The target was a DUF2059 domain-containing protein from Marinomonas.

Target sequence: MKTKKHLMLVLSLFLSPELFSANPSINELNSCLALVDFVDTTLDNFSDHYTVDDMAIVHGGLSAYKNYLKNDVITPKLLSMYGGNEMQAKLMQKLFDRQRATFFEHLSERYSEKKLFTEYAAAINDCTANTRIRPEVAKPLNTALDKMIIMARQIQ

Starting binder sequence: MSREERRRRLNHFTDEEVRDFILAFREFLEKVEAGKVEAPEPLVERVKNAIDAAKYYLENGKEGAEELVAELNQLLYEIFDAEEAA

A model of the two together, with the target as the first chain:
């Protein structure tokens, strides 16, 4: 029952219209970056429960995707919009960074348990919907997500 | 920094951050007035009102900070979307 409700909730959150997901909004991209950063940061709280190799695989894949979102998606989008005005481009980046920090803190309050959840992997996977991520990012990310699911199901 | 102190900081803007929103919103309004960005009249009015509210917040007590934070953050995404559509 609870697993079924969790799965339906996750699917509801990310079953947006294909047109909306086909060109994700800056809000969605910024939220996804915050989510990945939160999970990657929070993972260190569980380092005593997992092997160094498993942690390295997860951190590596999440870090690759985090860098992709920031450097290959969000920053170029801001430059495309505001690059003719360097001051405005820096200003908008600063404000989006501030909003991302707010969302990160919200996640920290909502998910205060020192516990890895399969929902994290599902949510991050949904962030990849409708973006064609190059293989050097997608491969380590998918490996990390698969590892997170295994780790989340292990007994502490 | 304590978790409570961090939460308090994230539910308030510094004066510099508020001034940054004002600048970003003024740039948006200039583009709309120049015909470079199309935006619904209700959005334009909300942005103008937000600039006024932000100025009041800077000059007076910081009451209603959470409501201002929410409105400024929401408008940031909306002006971006309007500019991106142009």
């Amino acid at each position: 029952m609870k697993t079924k409700k969790h799965l339906m909730l996750v699917l509801s959150l990310f079953l947006s219209p294909e047109l909306f997901s086909a060109n994700p909004s800056i809000n969605e991209l910024n939220s996804c970056l915050a989510l990945v950063d939160f999970v990657d940061t929070t993972l260190d709280n569980f380092s005593d429960h997992y092997t160094v190799d498993d942690m390295a695989i997860v951190h590596g894949g999440l870090s690759a995707y985090k860098n992709y979102l920031k450097n290959d998606v969000i920053t170029p989008k801001l430059l495309s919009m505001y690059g003719g005005n360097e001051m405005q481009a820096k200003l908008m980046q600063k404000l989006f960074d501030r909003q991302r920090a707010t969302f990160f803190e919200h996640l920290s309050e909502r998910y205060s348990e020192k516990k890895l959840f399969t929902e994290y992997a599902a949510a991050i996977n949904d962030c990849t919907a409708n973006t064609r991520i190059r293989p050097e990012v997608a491969k380590p990310l998918n490996t990390a997500l698969d590892k997170m699911i295994i780790m989340a199901r292990q007994i502490q | 920094m304590s978790r409570e102190e961090r939460r308090r900081r994230l539910n308030h803007f510094t004066d510099e951050e508020v001034r940054d929103f004002i600048l970003a919103f003024r740039e948006f309004l200039e583009k709309v007035e120049a015909g470079k960005v199309e935006a619904p009249e209700p959005l334009v009015e909300r942005v103008k009102n937000a600039i006024d509210a932000a100025k009041y917040y800077l000059e007076n007590g910081k009451e209603g900070a959470e409501e201002l934070v929410a409105e400024l953050n929401q408008l940031l995404y909306e002006i971006f979307d309007a500019e991106e559509a142009a």

All structures were computer models, and the effects on binding were predicted from them rather than measured.

## Variant 1: E83->Y

The modeled complex suggested that E83->Y left binding about the same as in the starting design. On the binder's helix 4, E83 had rested against target Y82 and hydrogen-bonded to it. Tyrosine kept the packing but bonded to target Q88 instead, while other contacts came and went. The exchange apparently offered no net advantage, and the start remained the working design.

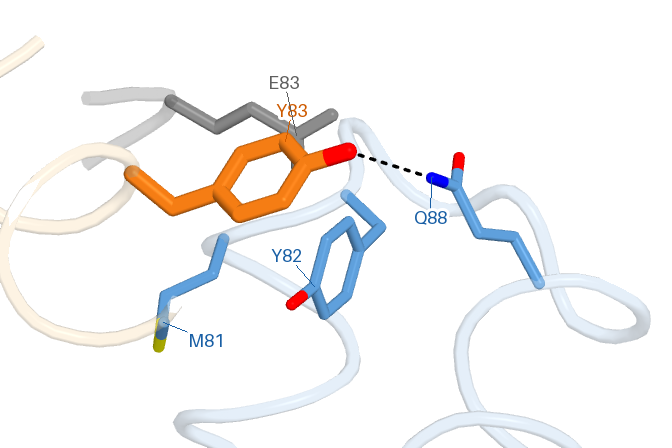
E83->Y near target M81, Y82 and Q88, with the old side chain in gray, the new one in orange and target residues in blue. Throughout, dashed lines are the polar contacts of just the one model drawn; some don't hold up in repeat predictions, and the text doesn't count them.

## Variant 2: F13->Y and A24->R

The read on F13->Y with A24->R was a large predicted loss of affinity. Binder F13, in a loop, had leaned on target R98, and A24, on helix 2, on target L91. The variant could not be placed reliably on the target, so its contacts were unknown. A long, charged arginine may have fitted poorly against leucine, but its effect could not be separated from the tyrosine's. Neither was kept.

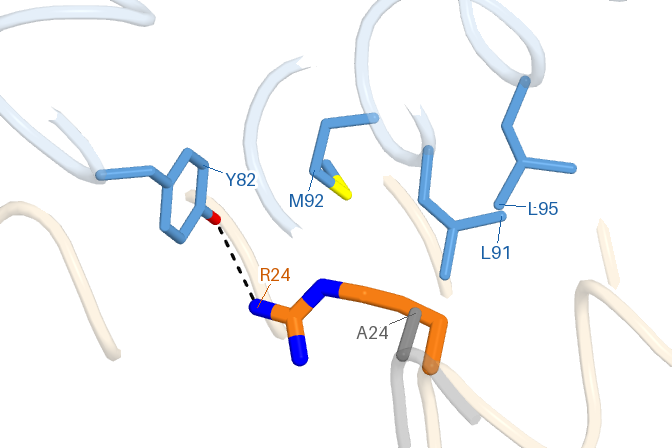
A24->R with target Y82, L91, M92 and L95.

## Variant 3: F13->L, Y77->F and E78->D

For F13->L, Y77->F and E78->D together, the computed verdict was little change. Leucine only grazed target R98. On helix 4, F77 preserved the tyrosine's packing against target I26, N27, F96 and Q99 but, lacking a hydroxyl, lost the hydrogen bond to target N30. Neither acid at binder position 78 made a lasting contact. This suggested that the hydroxyl was dispensable while the ring remained. The working design stayed as it was.

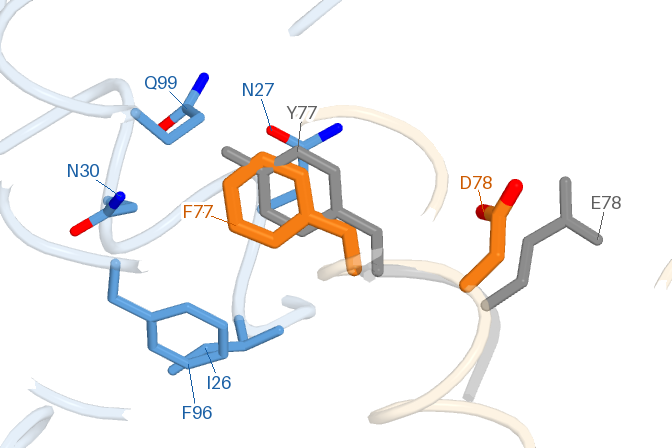
Y77->F and E78->D with target I26, N27, N30, F96 and Q99.

## Variant 4: F21->I

Once F21->I was in the sequence, predicted affinity was far lower. F21 on the binder's helix 2 had packed against target L95, and with isoleucine no dependable binding arrangement emerged. Both side chains are hydrophobic, so the ring's reach or shape probably mattered, either for meeting the target or for supporting the binder's own fold. F21 was retained.

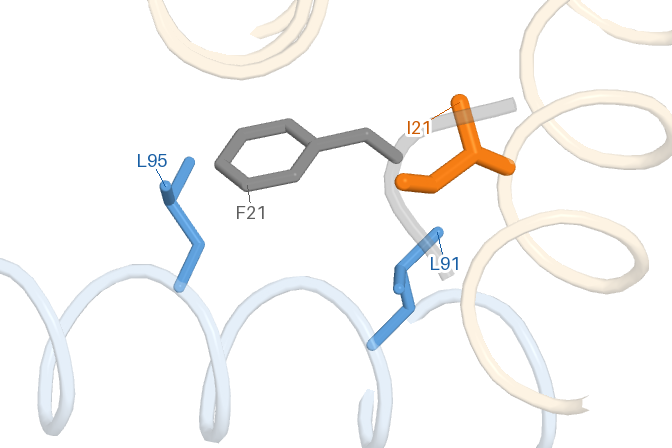
F21->I beside target L91 and L95.

## Variant 5: E27->L

The model indicated that E27->L tightened binding. Both side chains, on helix 2, lay against target Q88. Leucine may have suited the spot because covering it avoids the cost of stripping water from a charge. Elsewhere, binder R6 reached target F104, N73 moved its hydrogen bond from target Q99 to T102, and binder Y77 gained one to Q99. The mutation entered the working design.

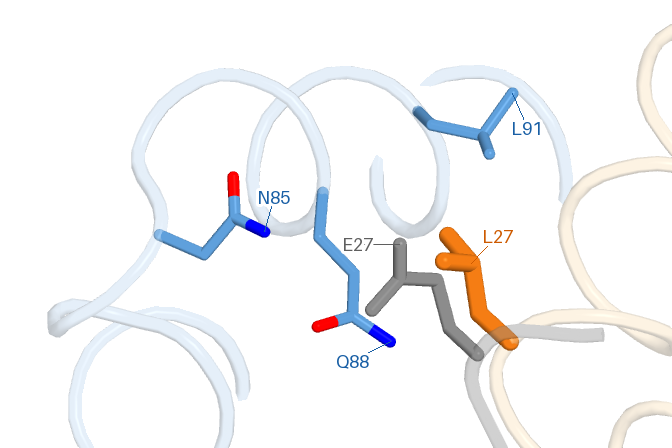
E27->L with target N85, Q88 and L91.

## Variant 6: A24->I and N73->M

The prediction for A24->I with N73->M was a probable gain in affinity. Where alanine had met only target L91, isoleucine also reached M92 and L95. On helix 4, methionine replaced the asparagine's hydrogen bonds to target Q99 and T102 with packing against both. Broader nonpolar contact was a plausible reason, though this pair alone could not show which mutation helped. Both were carried forward alongside L27.

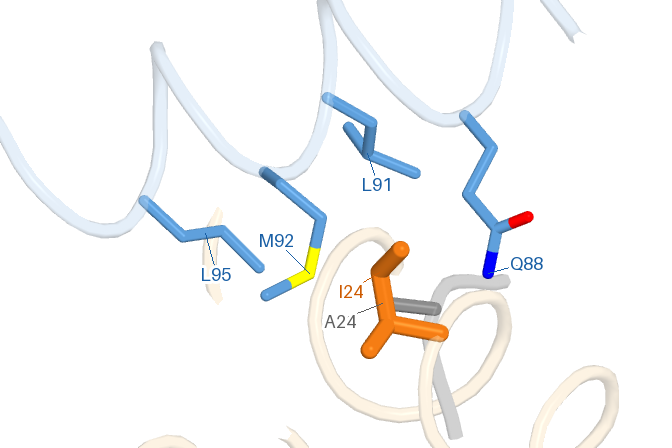
A24->I among target Q88, L91, M92 and L95.

## Variant 7: R9->V and L23->R

The variant with R9->V and L23->R was scored as roughly neutral. R9, on the binder's helix 1, had made a backbone hydrogen bond with target R98 while bringing like charges close. Valine removed both the bond and the repulsion, which may have offset each other. On helix 2, R23 packed against target L91 as leucine had, presumably using its hydrocarbon stem. Neither mutation was adopted.

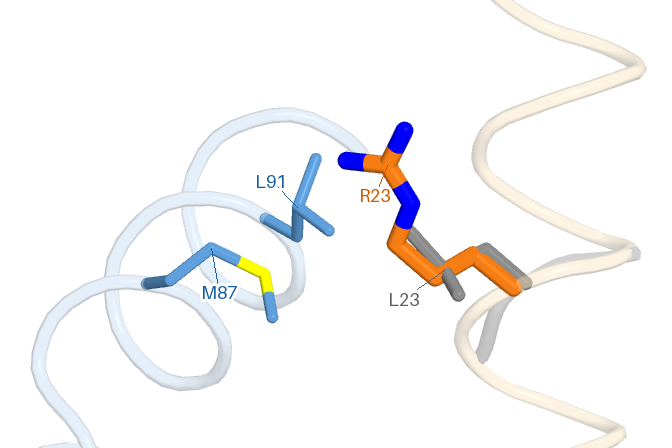
L23->R next to target M87 and L91.

## Variant 8: F13->P, P40->S and Y77->H

In the modeled complex, F13->P, P40->S and Y77->H loosened binding. Proline scarcely reached target R98, and binder loop position 40 had no steady contact either way. H77 packed and hydrogen-bonded with target N27 and Q99 but gave up I26, N30 and F96. Its smaller, more polar ring probably covered the hydrophobic residues less well, although the loop mutations could also have contributed. All were dropped.

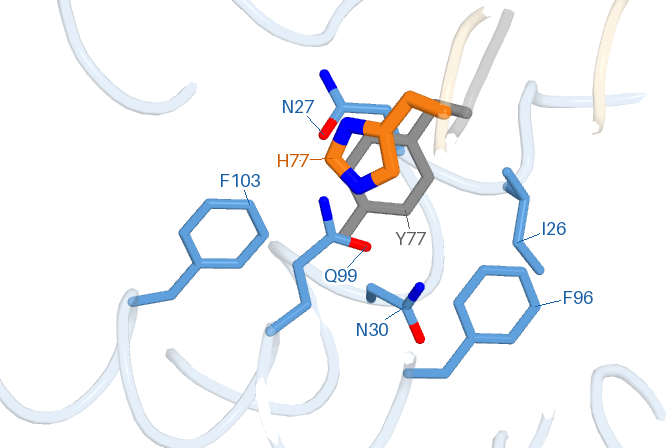
Y77->H with target I26, N27, N30, F96, Q99 and F103.

## Variant 9: R9->A and F13->E

R9->A with F13->E read as a likely loss of predicted affinity. Alanine lost the backbone bond to target R98, and glutamate hardly touched that arginine, forming no salt bridge despite its opposite charge. Binder H12 also lost its backbone bond there. A poorer hold around R98 may have explained the result, and the pair was discarded.

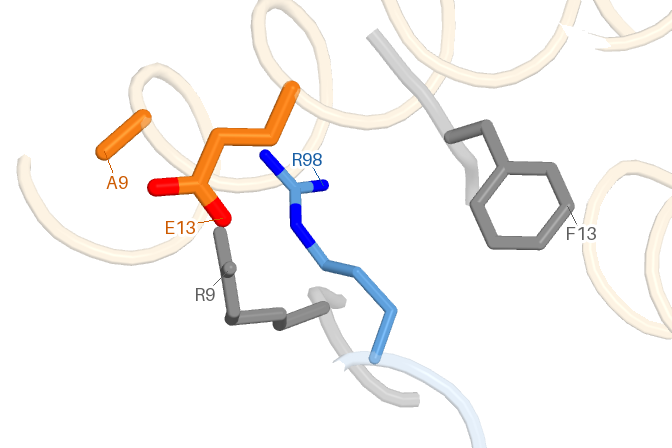
R9->A and F13->E near target R98, with the old binder laid onto the new pose.

## Variant 10: F21->Y and M73->N

With F21->Y and M73->N in place, expected affinity was lower. Tyrosine still packed against target L95. The restored asparagine hydrogen-bonded to target Q99 but lacked the methionine's packing on T102. Either that loss or the added hydroxyl at binder position 21 could have been responsible. The working design kept F21 and M73.

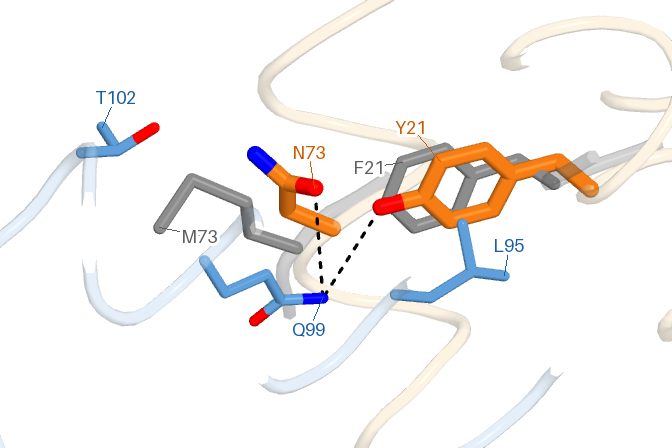
M73->N and F21->Y with target L95, Q99 and T102.

## Variant 11: F13->L, L27->Q and M73->N

Modeling suggested that F13->L, L27->Q and M73->N greatly weakened binding. L13 still met target R98 and Q27 still met target Q88, while N73 kept target Q99 but lost T102. These modest contact changes did not explain so large a drop. Making binder positions 27 and 73 polar at once may have added to the cost of displacing water. The set was not kept.

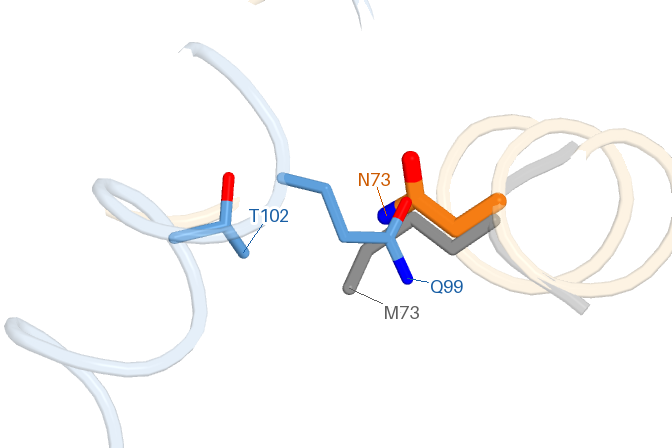
M73->N beside target Q99 and T102.

## Variant 12: D20->I, M73->E and E83->Q

The computed read on D20->I, M73->E and E83->Q was a probable loss in affinity. On helix 2, isoleucine packed against target L91, K94 and L95 but could not replace the aspartate's salt bridge to K94. E73 hydrogen-bonded to target Q99 and T102, and Q83 left target Y82 for M81. The whole binder also shifted, making it harder to blame any one mutation. None was retained.

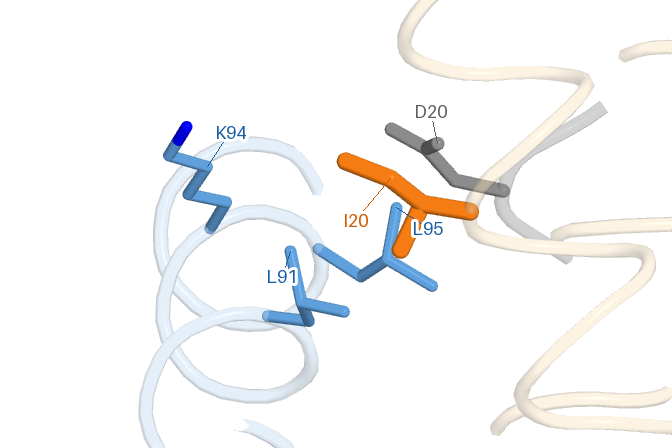
D20->I with target L91, K94 and L95.

## Variant 13: R9->E, F21->P and L76->G

The predicted verdict on R9->E, F21->P and L76->G was strongly detrimental. E9 made no lasting contact, and P21 only brushed target L95. L76 on helix 4 had nestled among target M92, L95, F96 and Q99, which glycine could hardly reach. Proline and glycine also tend to destabilize helices, so both packing and fold may have suffered. The working design was unchanged.

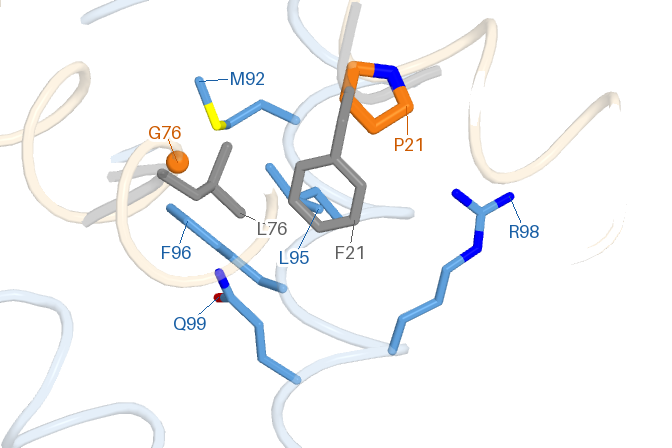
L76->G and F21->P with target M92, L95, F96, R98 and Q99.

## Variant 14: M73->N

Once M73->N was introduced alone, predicted affinity fell. Asparagine again gained hydrogen bonds to target Q99 and lost the packing on T102. This isolated position 73 and suggested that a long, flexible, nonpolar side chain was worth more there than those bonds. It also meant that variant 10's loss need not have come from Y21. M73 stayed.

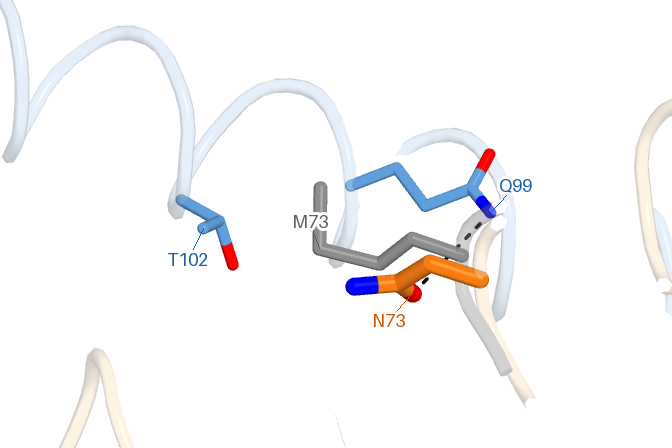
M73->N with target Q99 and T102.

## Variant 15: D81->S

The modeled complex pointed to looser binding with D81->S. On helix 4, D81 had only skimmed target S25 and I26, and serine made no steady contact. Nothing changed elsewhere, so the contacts offered little explanation. The aspartate was kept.

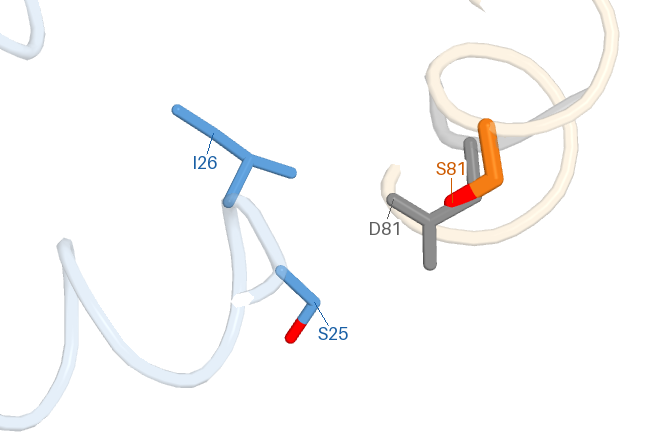
D81->S near target S25 and I26.

## Variant 16: H12->F, E16->D and M73->I

H12->F, E16->D and M73->I probably cost affinity, by the model's estimate. In the binder's loop, F12 preserved the backbone bond to target R98. On helix 2, the shorter D16 lost the salt bridge to target K94, while the branched I73 touched target Q99 but no longer T102. Reduced reach at either site could have mattered even though the chemical class was preserved. All were set aside.

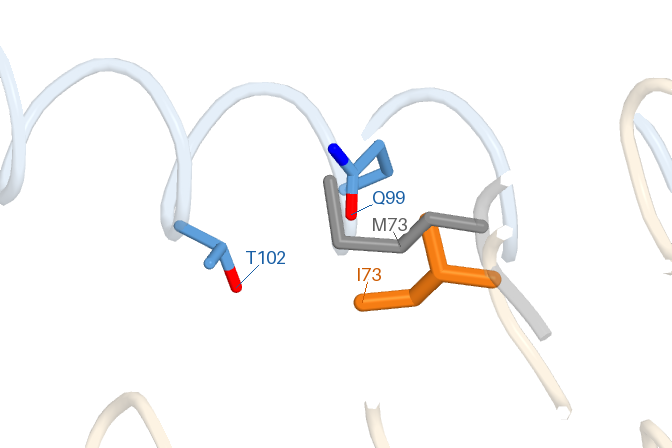
M73->I beside target Q99 and T102.

## Variant 17: D81->P

Scoring D81->P gave a verdict of severely detrimental. Proline traded faint contact with target S25 and I26 for faint contact with N27. Contacts also rearranged on helix 1, where binder R6 lost its salt bridge to target E105. Because proline lacks the backbone hydrogen that helices use, distortion of helix 4 could have explained why it fared worse than serine. D81 again remained.

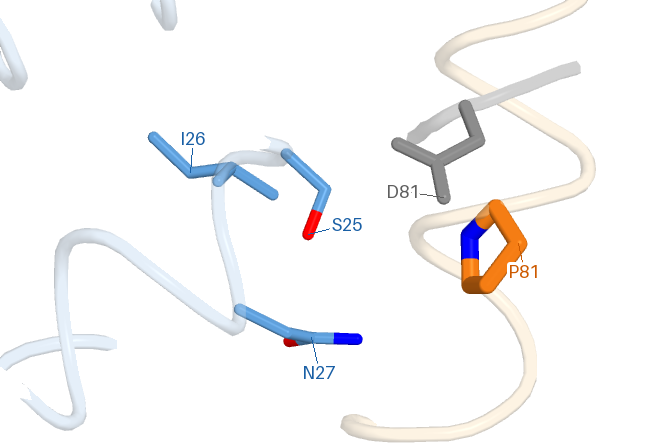
D81->P with target S25, I26 and N27.

## Variant 18: I24->A, Q74->I and E78->F

With I24->A, Q74->I and E78->F in the sequence, predicted affinity was higher. Alanine kept target L91 but gave up M92 and L95. On helix 4, Q74 had just grazed target N27 and E78 had made no steady contact, and neither replacement engaged the target consistently.

These local contacts did not explain the gain. It may have been indirect: binder L10 and Y77 gained backbone hydrogen bonds to target R98 and N27 respectively, and binder M73 reached R98, although some helix 1 contacts were lost. No single mutation could be credited, and all were carried forward.

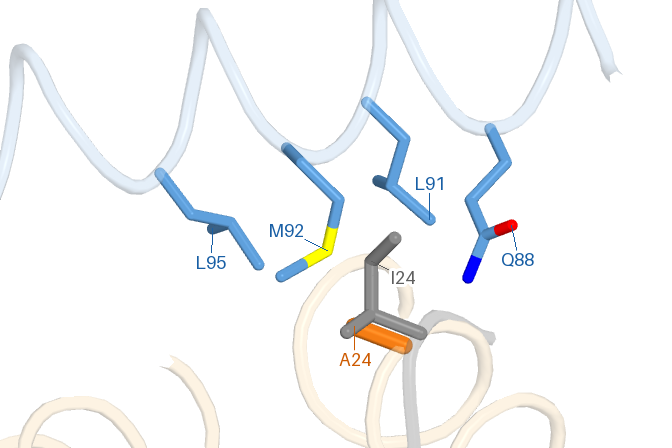
I24->A with target Q88, L91, M92 and L95.

## The final design and the target's preferences

Variant 18 was the best of the series and was predicted to bind far better than the start. It carried E27->L, N73->M, Q74->I and E78->F, with position 24 back at alanine.

Final binder sequence: MSREERRRRLNHFTDEEVRDFILAFRLFLEKVEAGKVEAPEPLVERVKNAIDAAKYYLENGKEGAEELVAELMILLYFIFDAEEAA

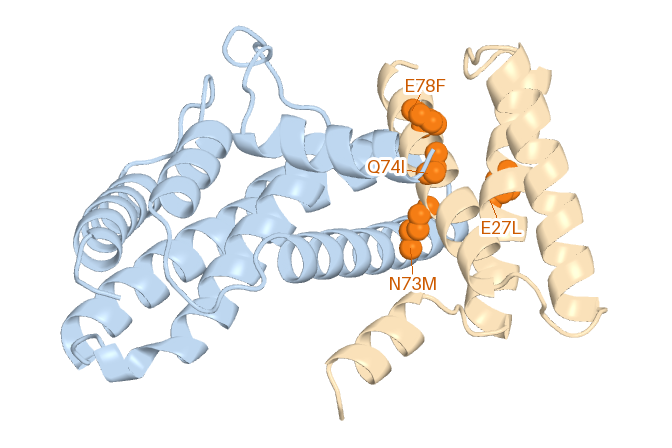
The whole final complex, with the target in pale blue, the binder in pale orange and side chains that differ from the start as orange spheres.

The predictions favored a hydrophobic center on binder helices 2 and 4: aromatic F21 against target L95, L76 against target L95 and Q99, and F80, which was never varied, against target I26, Y82, M92 and F96. The clearest preferences among the changed positions were leucine at 27 and methionine at 73, both nonpolar even though they faced target glutamines. Tyrosine or phenylalanine appeared to serve at 77, and alanine was enough at 24.

Around that center, the favored designs kept binder F13 and E17 on target R98, and the acids E16 and D20 paired with target K94. They also kept binder D81, which hydrogen-bonded to target N27 in the final model. Binder positions 9, 23 and 83 tolerated some change, while I74 and F78 were supported only as part of a group.

The predictions argued most directly against isoleucine at binder position 21, asparagine at 73, and serine or proline at 81. With less certainty, because the mutations came in groups, they also disfavored arginine at 24, glutamine at 27, histidine at 77, proline or glutamate at 13, losing the salt bridges to target K94, and putting proline or glycine into the helices that carried the interface.